Side-chain swaps in a nanobody against a molybdopterin dinucleotide-binding domain

The target was a bacterial molybdopterin dinucleotide-binding domain-containing protein.

Target sequence: MTISDLRPGLMVSQYIATRSGDAERGPLIRVHPSEARKRLVEDGELVWVYTPRRHELAVLVVDDSVSPGTVVARDIAGVAPTEIIRVVKHDFDAGRSTKNLG

Starting nanobody, numbered sequentially along the chain: QVQLVESGGGLVQAGGSLRLSCAASGSSKIAYAMGWYRQAPGKQRDFLAVIFKNGNTDYADSVKGRFTISRDNAKNTAYLQMNSLKVEDTAVYYCAAFIRTGRIPVYWGQGTQVTVSS

In silico complex, binder last:
Amino acid sequence: MTISDLRPGLMVSQYIATRSGDAERGPLIRVHPSEARKRLVEDGELVWVYTPRRHELAVLVVDDSVSPGTVVARDIAGVAPTEIIRVVKHDFDAGRSTKNLG
Amino acid sequence: QVQLVESGGGLVQAGGSLRLSCAASGSSKIAYAMGWYRQAPGKQRDFLAVIFKNGNTDYADSVKGRFTISRDNAKNTAYLQMNSLKVEDTAVYYCAAFIRTGRIPVYWGQGTQVTVSS
Repeated sequence: MTISDLRPGLMVSQYIATRSGDAERGPLIRVHPSEARKRLVEDGELVWVYTPRRHELAVLVVDDSVSPGTVVARDIAGVAPTEIIRVVKHDFDAGRSTKNLG
Repeated sequence: QVQLVESGGGLVQAGGSLRLSCAASGSSKIAYAMGWYRQAPGKQRDFLAVIFKNGNTDYADSVKGRFTISRDNAKNTAYLQMNSLKVEDTAVYYCAAFIRTGRIPVYWGQGTQVTVSS
């Protein structure tokens, strides 16, 4: 979304590099619910994470304990504490079908 | 438990080609997306390519035009065709699969070595 591309970046407050054998691994970010809401992203949805040099797909998880304006990143290349990243909703087919009209 | 197994790595001369495979087992769910990454010694893992369940793809600029990602949804398998290989492509190549099983939304493979010699 073009408007969401203009949102302020998020400062990386913590980076987690998982090791072989860890139960949970792979590219993921944790953000405050308000930051997800600003970007029109729901808990567990896929997002693009942009650094100045590259981008990649990650799962966004909502976490009240993460300060607004910041992000905790896991297993994302080229991301380090204090860096600013941008997070953009990936919305090519609007996520899962919802039949909640019932 | 979902497990990812990469295969197809090996030694190849510069200018050559390799095709990597990544099979996700342990779940009947089709991955929302599958991606390829690589890690050279002393560096963090770099994103290369991703393919979504609907067939859409995206690539890192460094490999666009040389690498092609594809998938077989029925087998929950992703492939990476690597052409025009360069010495700087030498790395361990990792697969990730975005498959939601309980609270674990993404899984990571153990990696396969690709070595490009001049």

All structures and effects on binding described here were computed rather than measured.

1. The predicted annotation for the binder swap V106E was affinity-neutral. In CDR3, V106 lay against G26 in a target loop, and glutamate kept that contact, suggesting that the site could tolerate a charge. Binder Y32 in CDR1 also came to rest against target H90 and hydrogen-bonded to it, without evident benefit. The starting design remained the parent sequence, the best so far and the basis for the next round.

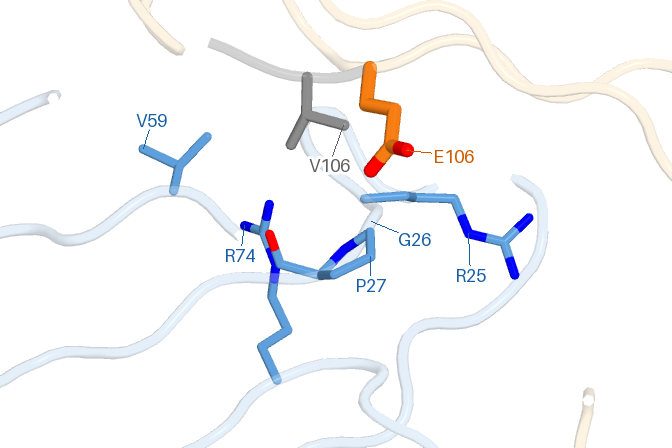
V106E near target R25, G26, P27 and V59, with the old side chain in gray, the new one in orange and target residues in blue. These views use one predicted model apiece and draw its polar contacts as dashes; some don't hold up in repeat predictions, and the text doesn't count them.

2. The F52Y and N54D swaps greatly reduced predicted affinity for the target. In CDR2, F52 had nestled among target W48, L57, H90 and F92, and N54 had leaned on F92. The variant could not be placed reliably on the target. A hydroxyl or a negative charge may have been costly to bury on this largely aromatic surface, but the two effects were not separable. Neither swap was kept.

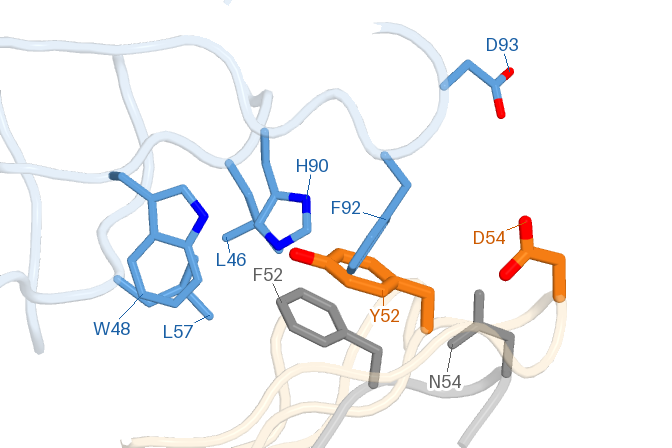
F52Y and N54D beside target W48, L57, H90 and F92.

3. For A33I with N56M, the predicted consequence was that binding worsened sharply. Binder A33 in CDR1 had only grazed target L57, as N56 in CDR2 had grazed target F92. Larger hydrophobic side chains can fill such gaps, but here no dependable binding arrangement emerged. Crowding was a possible cause, although the contacts did not establish it, and the parent sequence was unchanged.

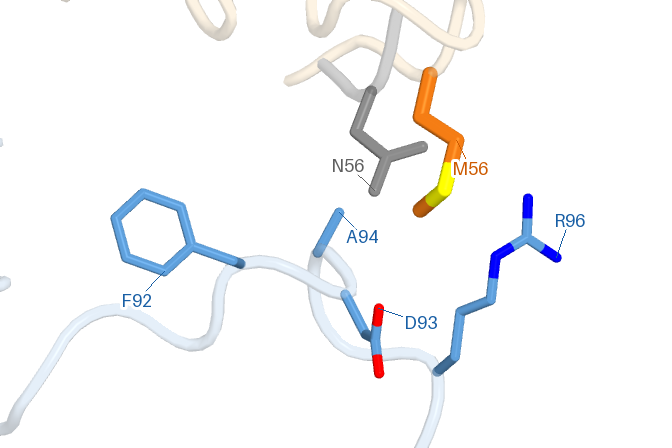
N56M beside target F92, D93, A94 and R96.

4. The computed annotation for F98Y with V106I was affinity-neutral. In CDR3, F98 had touched target P27, L46, L57 and V59, whereas tyrosine retained only L46. Residue 106 moved from target G26 to V59, binder W108 gained a hydrogen bond to the backbone of target R25, and binder Y32 again engaged target H90. These gains may have offset the hydrophobic contact lost at position 98. The pair was not carried forward.

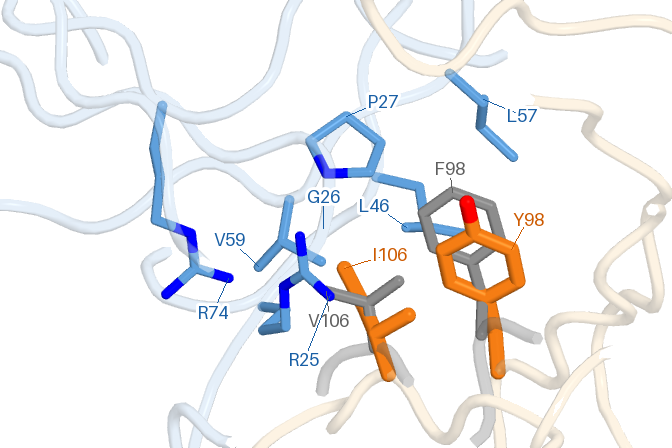
F98Y and V106I among target G26, P27, L46, L57 and V59.

5. The N54R and D58Y swaps lowered modelled affinity by a large margin. In CDR2, N54 had contacted target F92, while D58 had lain against target W48 and hydrogen-bonded to H55. Both replacements were much bulkier and both altered the charge, which may have disturbed the fit of this loop. The variant's position was too uncertain to assign new contacts, and it was set aside.

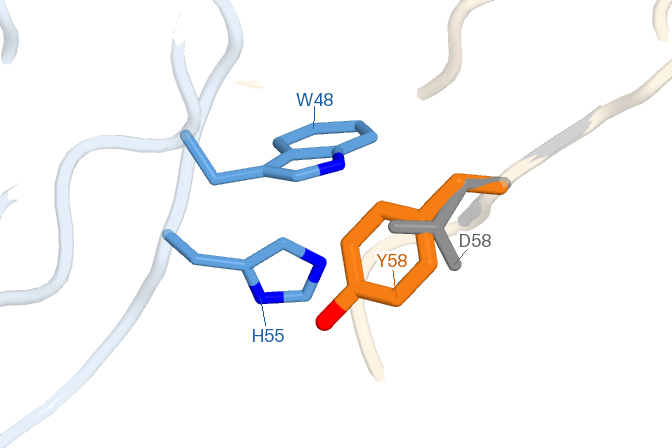
D58Y near target W48 and H55, with the variant superimposed on the earlier design's pose.

6. With F52Q and N54M, binding was predicted to worsen severely, and no trustworthy model of the complex was obtained. Glutamine removed the ring that had sat among target W48, L57, H90 and F92, and methionine replaced the short amide next to F92. Loss of aromatic packing was a plausible cause, but this round did not isolate it. The parent sequence stood.

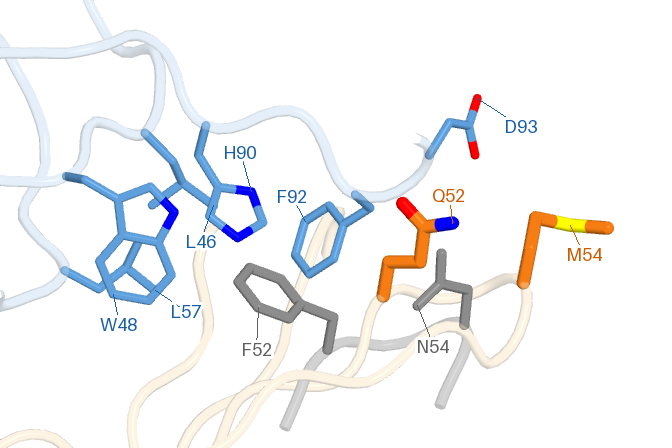
F52Q and N54M beside target W48, L57, H90 and F92.

7. The predicted annotation for A31P with I104M was affinity-enhancing. Position 31 in CDR1 had no persistent target contact before or after. In CDR3, I104 had touched target E24, whereas methionine found no regular partner, and V106 lost its contact with target G26. Binder Y32 engaged target H90, but it had also done so in neutral rounds 1 and 4, so the contacts did not explain the gain. Proline restricts the backbone and might have steadied CDR1, although neither swap was tested alone. Both entered the parent sequence.

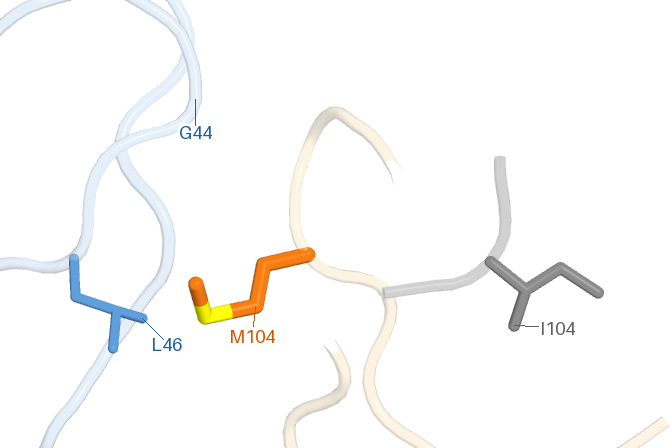
I104M near target G44 and L46, with the old binder superimposed on the new pose.

8. The N54D and F98V swaps strongly reduced predicted affinity relative to the new parent sequence. Binder F98 had spanned target P27, L46 and L57, a hydrophobic patch that valine was probably too short to cover. Aspartate again introduced a charge where N54 had met target F92. Either change could have accounted for the lack of a well-defined complex, and both were discarded.

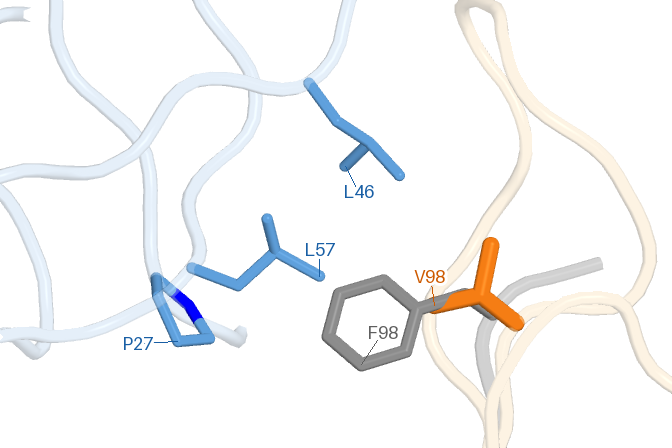
F98V facing target P27, L46 and L57.

9. For P105H, the computed consequence was that binding improved greatly. This CDR3 position made no lasting target contact in either the parent sequence or the variant. Its neighbour M104, however, gained a backbone-to-backbone hydrogen bond with target G44 and settled against target V59. The effect therefore appeared indirect: removing proline's constraint may have let the loop lie along the target's strands. H105 was carried forward.

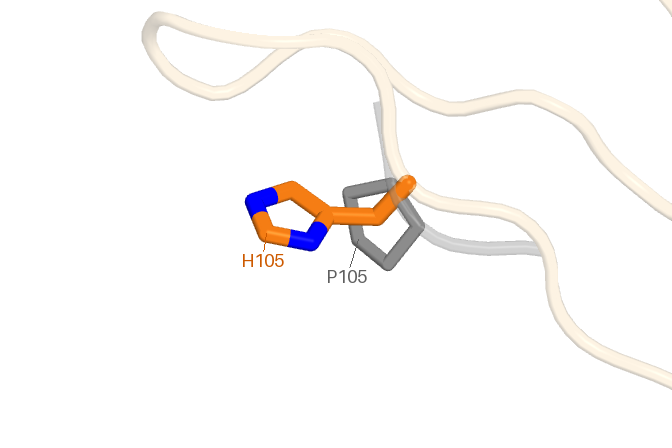
P105H, with no target residue near enough to be shown.

10. The modelled annotation for Y32H with A33I was affinity-reducing. Binder Y32 had rested against target L46, H90 and F92 and hydrogen-bonded to H90, and histidine maintained none of this. I33 reached target L46 and L57, and binder V50 met L57, but binder F52 lost target W48 and N54 lost F92. The added bulk may have gained hydrophobic contact at the expense of the neighbouring CDR2, though the loss of tyrosine could also have mattered. The pair was dropped.

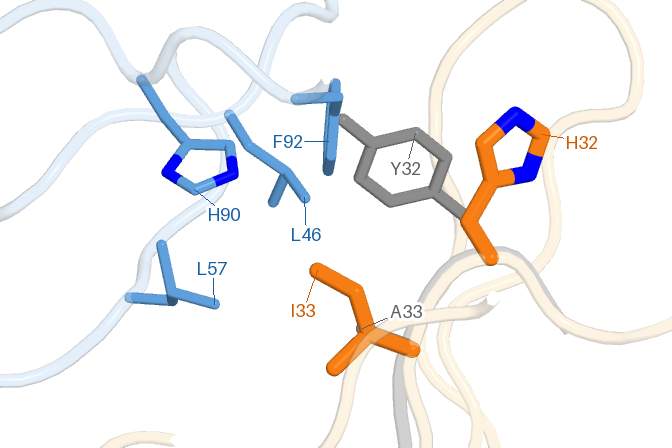
Y32H and A33I beside target L46, L57, H90 and F92.

11. The Y32T and D58H swaps were neutral with respect to predicted affinity. Threonine kept only the contact with target F92, and histidine stayed against target W48 without the hydrogen bond to H55. Binder N54 also lost F92. Elsewhere, framework Q44 hydrogen-bonded to target Y15 and CDR3 residue R103 met target V61, perhaps in compensation. The hydrogen bonds of Y32 and D58 thus seemed dispensable in this setting. The parent sequence was retained.

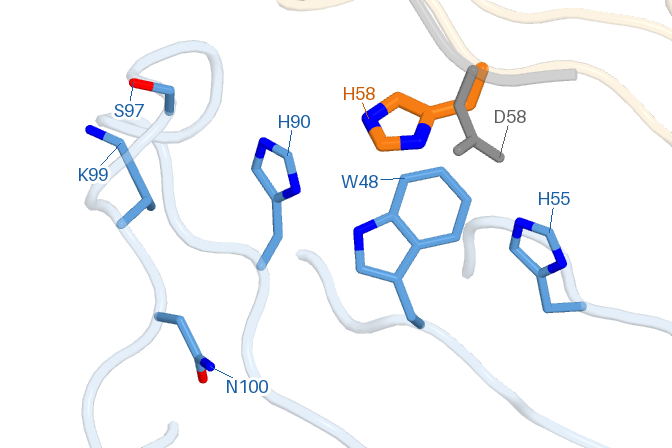
D58H near target W48, H55 and H90.

12. With F52L and D58N, binding was expected to worsen greatly. Leucine held on to target F92 but no longer reached W48, L57 or H90, and asparagine only brushed target W48 and H55. Binder Y32 lost its hold on H90 and N54 on F92, although F98 regained target V59. The swaps appeared to loosen both CDR1 and CDR2 from the aromatic patch, and neither was adopted.

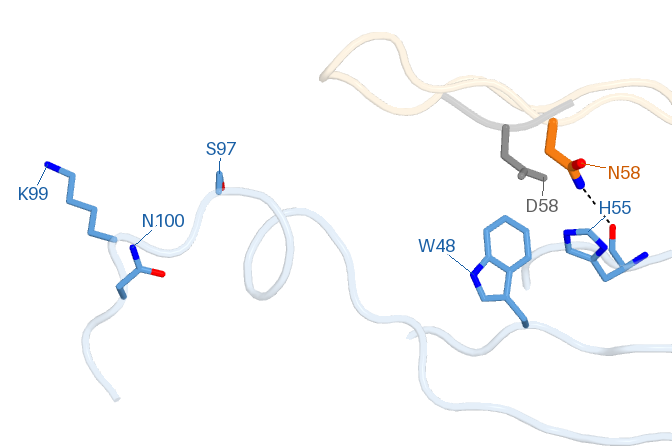
D58N near target W48 and H55.

13. The predicted annotation for I30S was affinity-neutral. Neither isoleucine nor serine at this CDR1 position contacted the target consistently, which probably explained why so different a side chain was tolerated. Binder D58 made additional contact with target H55, to no clear advantage. The parent sequence kept I30.

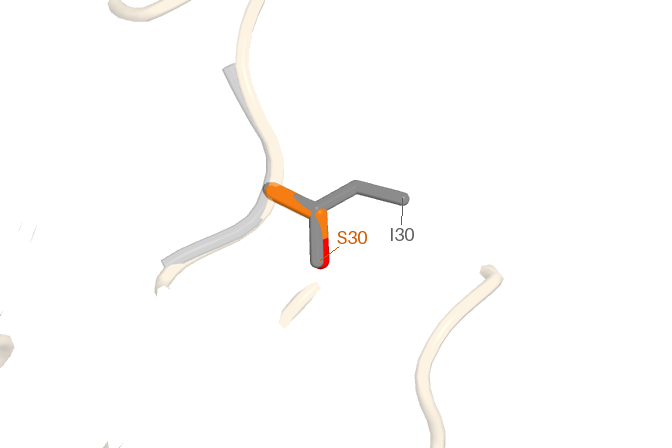
I30S, with no target residue within drawing distance.

14. The F52D swap reduced computed affinity for the target. Aspartate retained target F92 but gave up W48, L57 and H90. Binder V50 came into contact with W48, while N54 lost F92. A short, charged side chain was presumably a poor substitute for a ring in these largely nonpolar surroundings, and the swap was not kept.

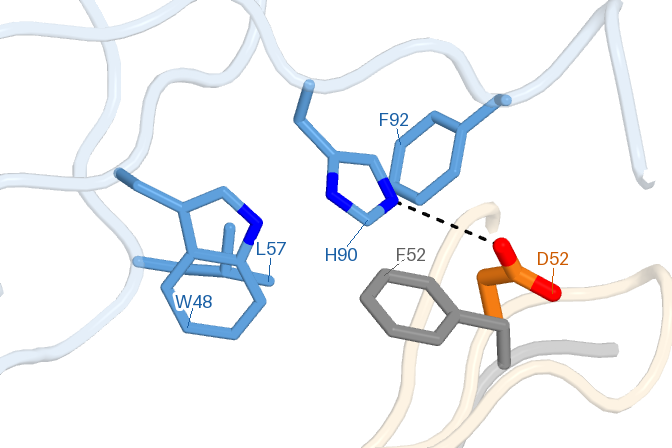
F52D among target W48, L57, H90 and F92.

15. For F52L alone, the predicted consequence was that binding worsened sharply. Leucine touched target H90 and F92 but missed W48 and L57, so a large loss did not require the accompanying swap of round 12. Because leucine cost more than aspartate had, hydrophobicity alone could not account for this position, and the reach and flat shape of phenylalanine probably mattered. The contact between binder V50 and target W48 might have cushioned the aspartate variant. F52 was retained.

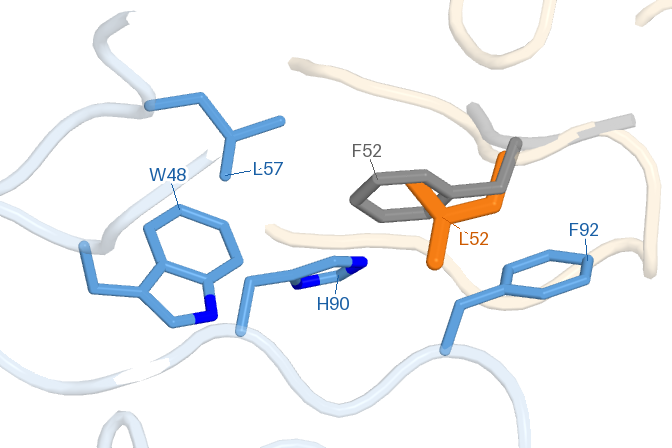
F52L among target W48, L57, H90 and F92.

16. The computed annotation for K53L with T101Y was affinity-enhancing. In CDR2, K53 had only skimmed target F92, whereas leucine sat against it, a suitable pairing of a nonpolar side chain with an aromatic ring. Position 101 in CDR3 had no sustained target contact with either residue. The new leucine contact offered a possible explanation, but the swaps were not tested separately. Both were carried forward.

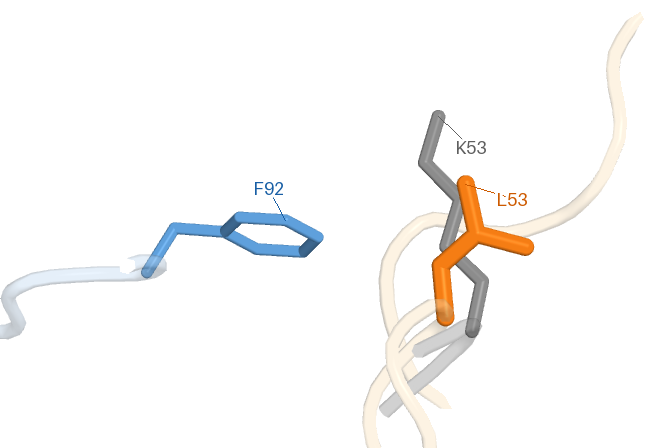
K53L beside target F92.

The best design overall came from round 16 and carried A31P, K53L, T101Y, I104M and P105H. It was predicted to bind far better than the starting nanobody, and its interface was modelled with confidence.

Final sequence: QVQLVESGGGLVQAGGSLRLSCAASGSSKIPYAMGWYRQAPGKQRDFLAVIFLNGNTDYADSVKGRFTISRDNAKNTAYLQMNSLKVEDTAVYYCAAFIRYGRMHVYWGQGTQVTVSS

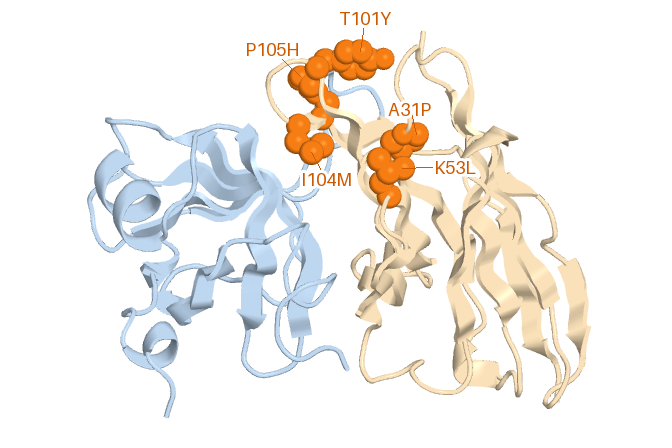
The whole final complex, with the target in pale blue, the binder in pale orange and side chains that differ from the start as orange spheres.

The predictions favored a binder that covered the target's aromatic and aliphatic surface with well-fitted nonpolar side chains. The clearest preference was for phenylalanine at binder position 52, against target W48, L57 and H90. Around it, Y32, L53 and N54 contacted target F92, with N54 also hydrogen-bonding to its backbone. An aromatic residue at position 98 appeared to suit the patch around target L46. In the same loop, histidine was preferred to proline at 105, apparently allowing M104 to pair with the backbone of target G44 while lying against L46 and V59.

Polar contacts completed the modelled interface. Binder Y32 and D58 hydrogen-bonded to target H90 and H55, respectively, although threonine and histidine together were tolerated in their place. Framework D46 formed a salt bridge with target R54, and framework Q44, F47 and W108 also met the target, but none of these positions was varied.

The predictions disfavored replacing F52 with either leucine or aspartate. Every variant that altered N54 or placed isoleucine at 33 also lost predicted affinity, as did the one with valine at 98. Those swaps always came with another, so the preference for asparagine at 54, a small residue at 33 and a ring at 98 was less certain than that for phenylalanine at 52.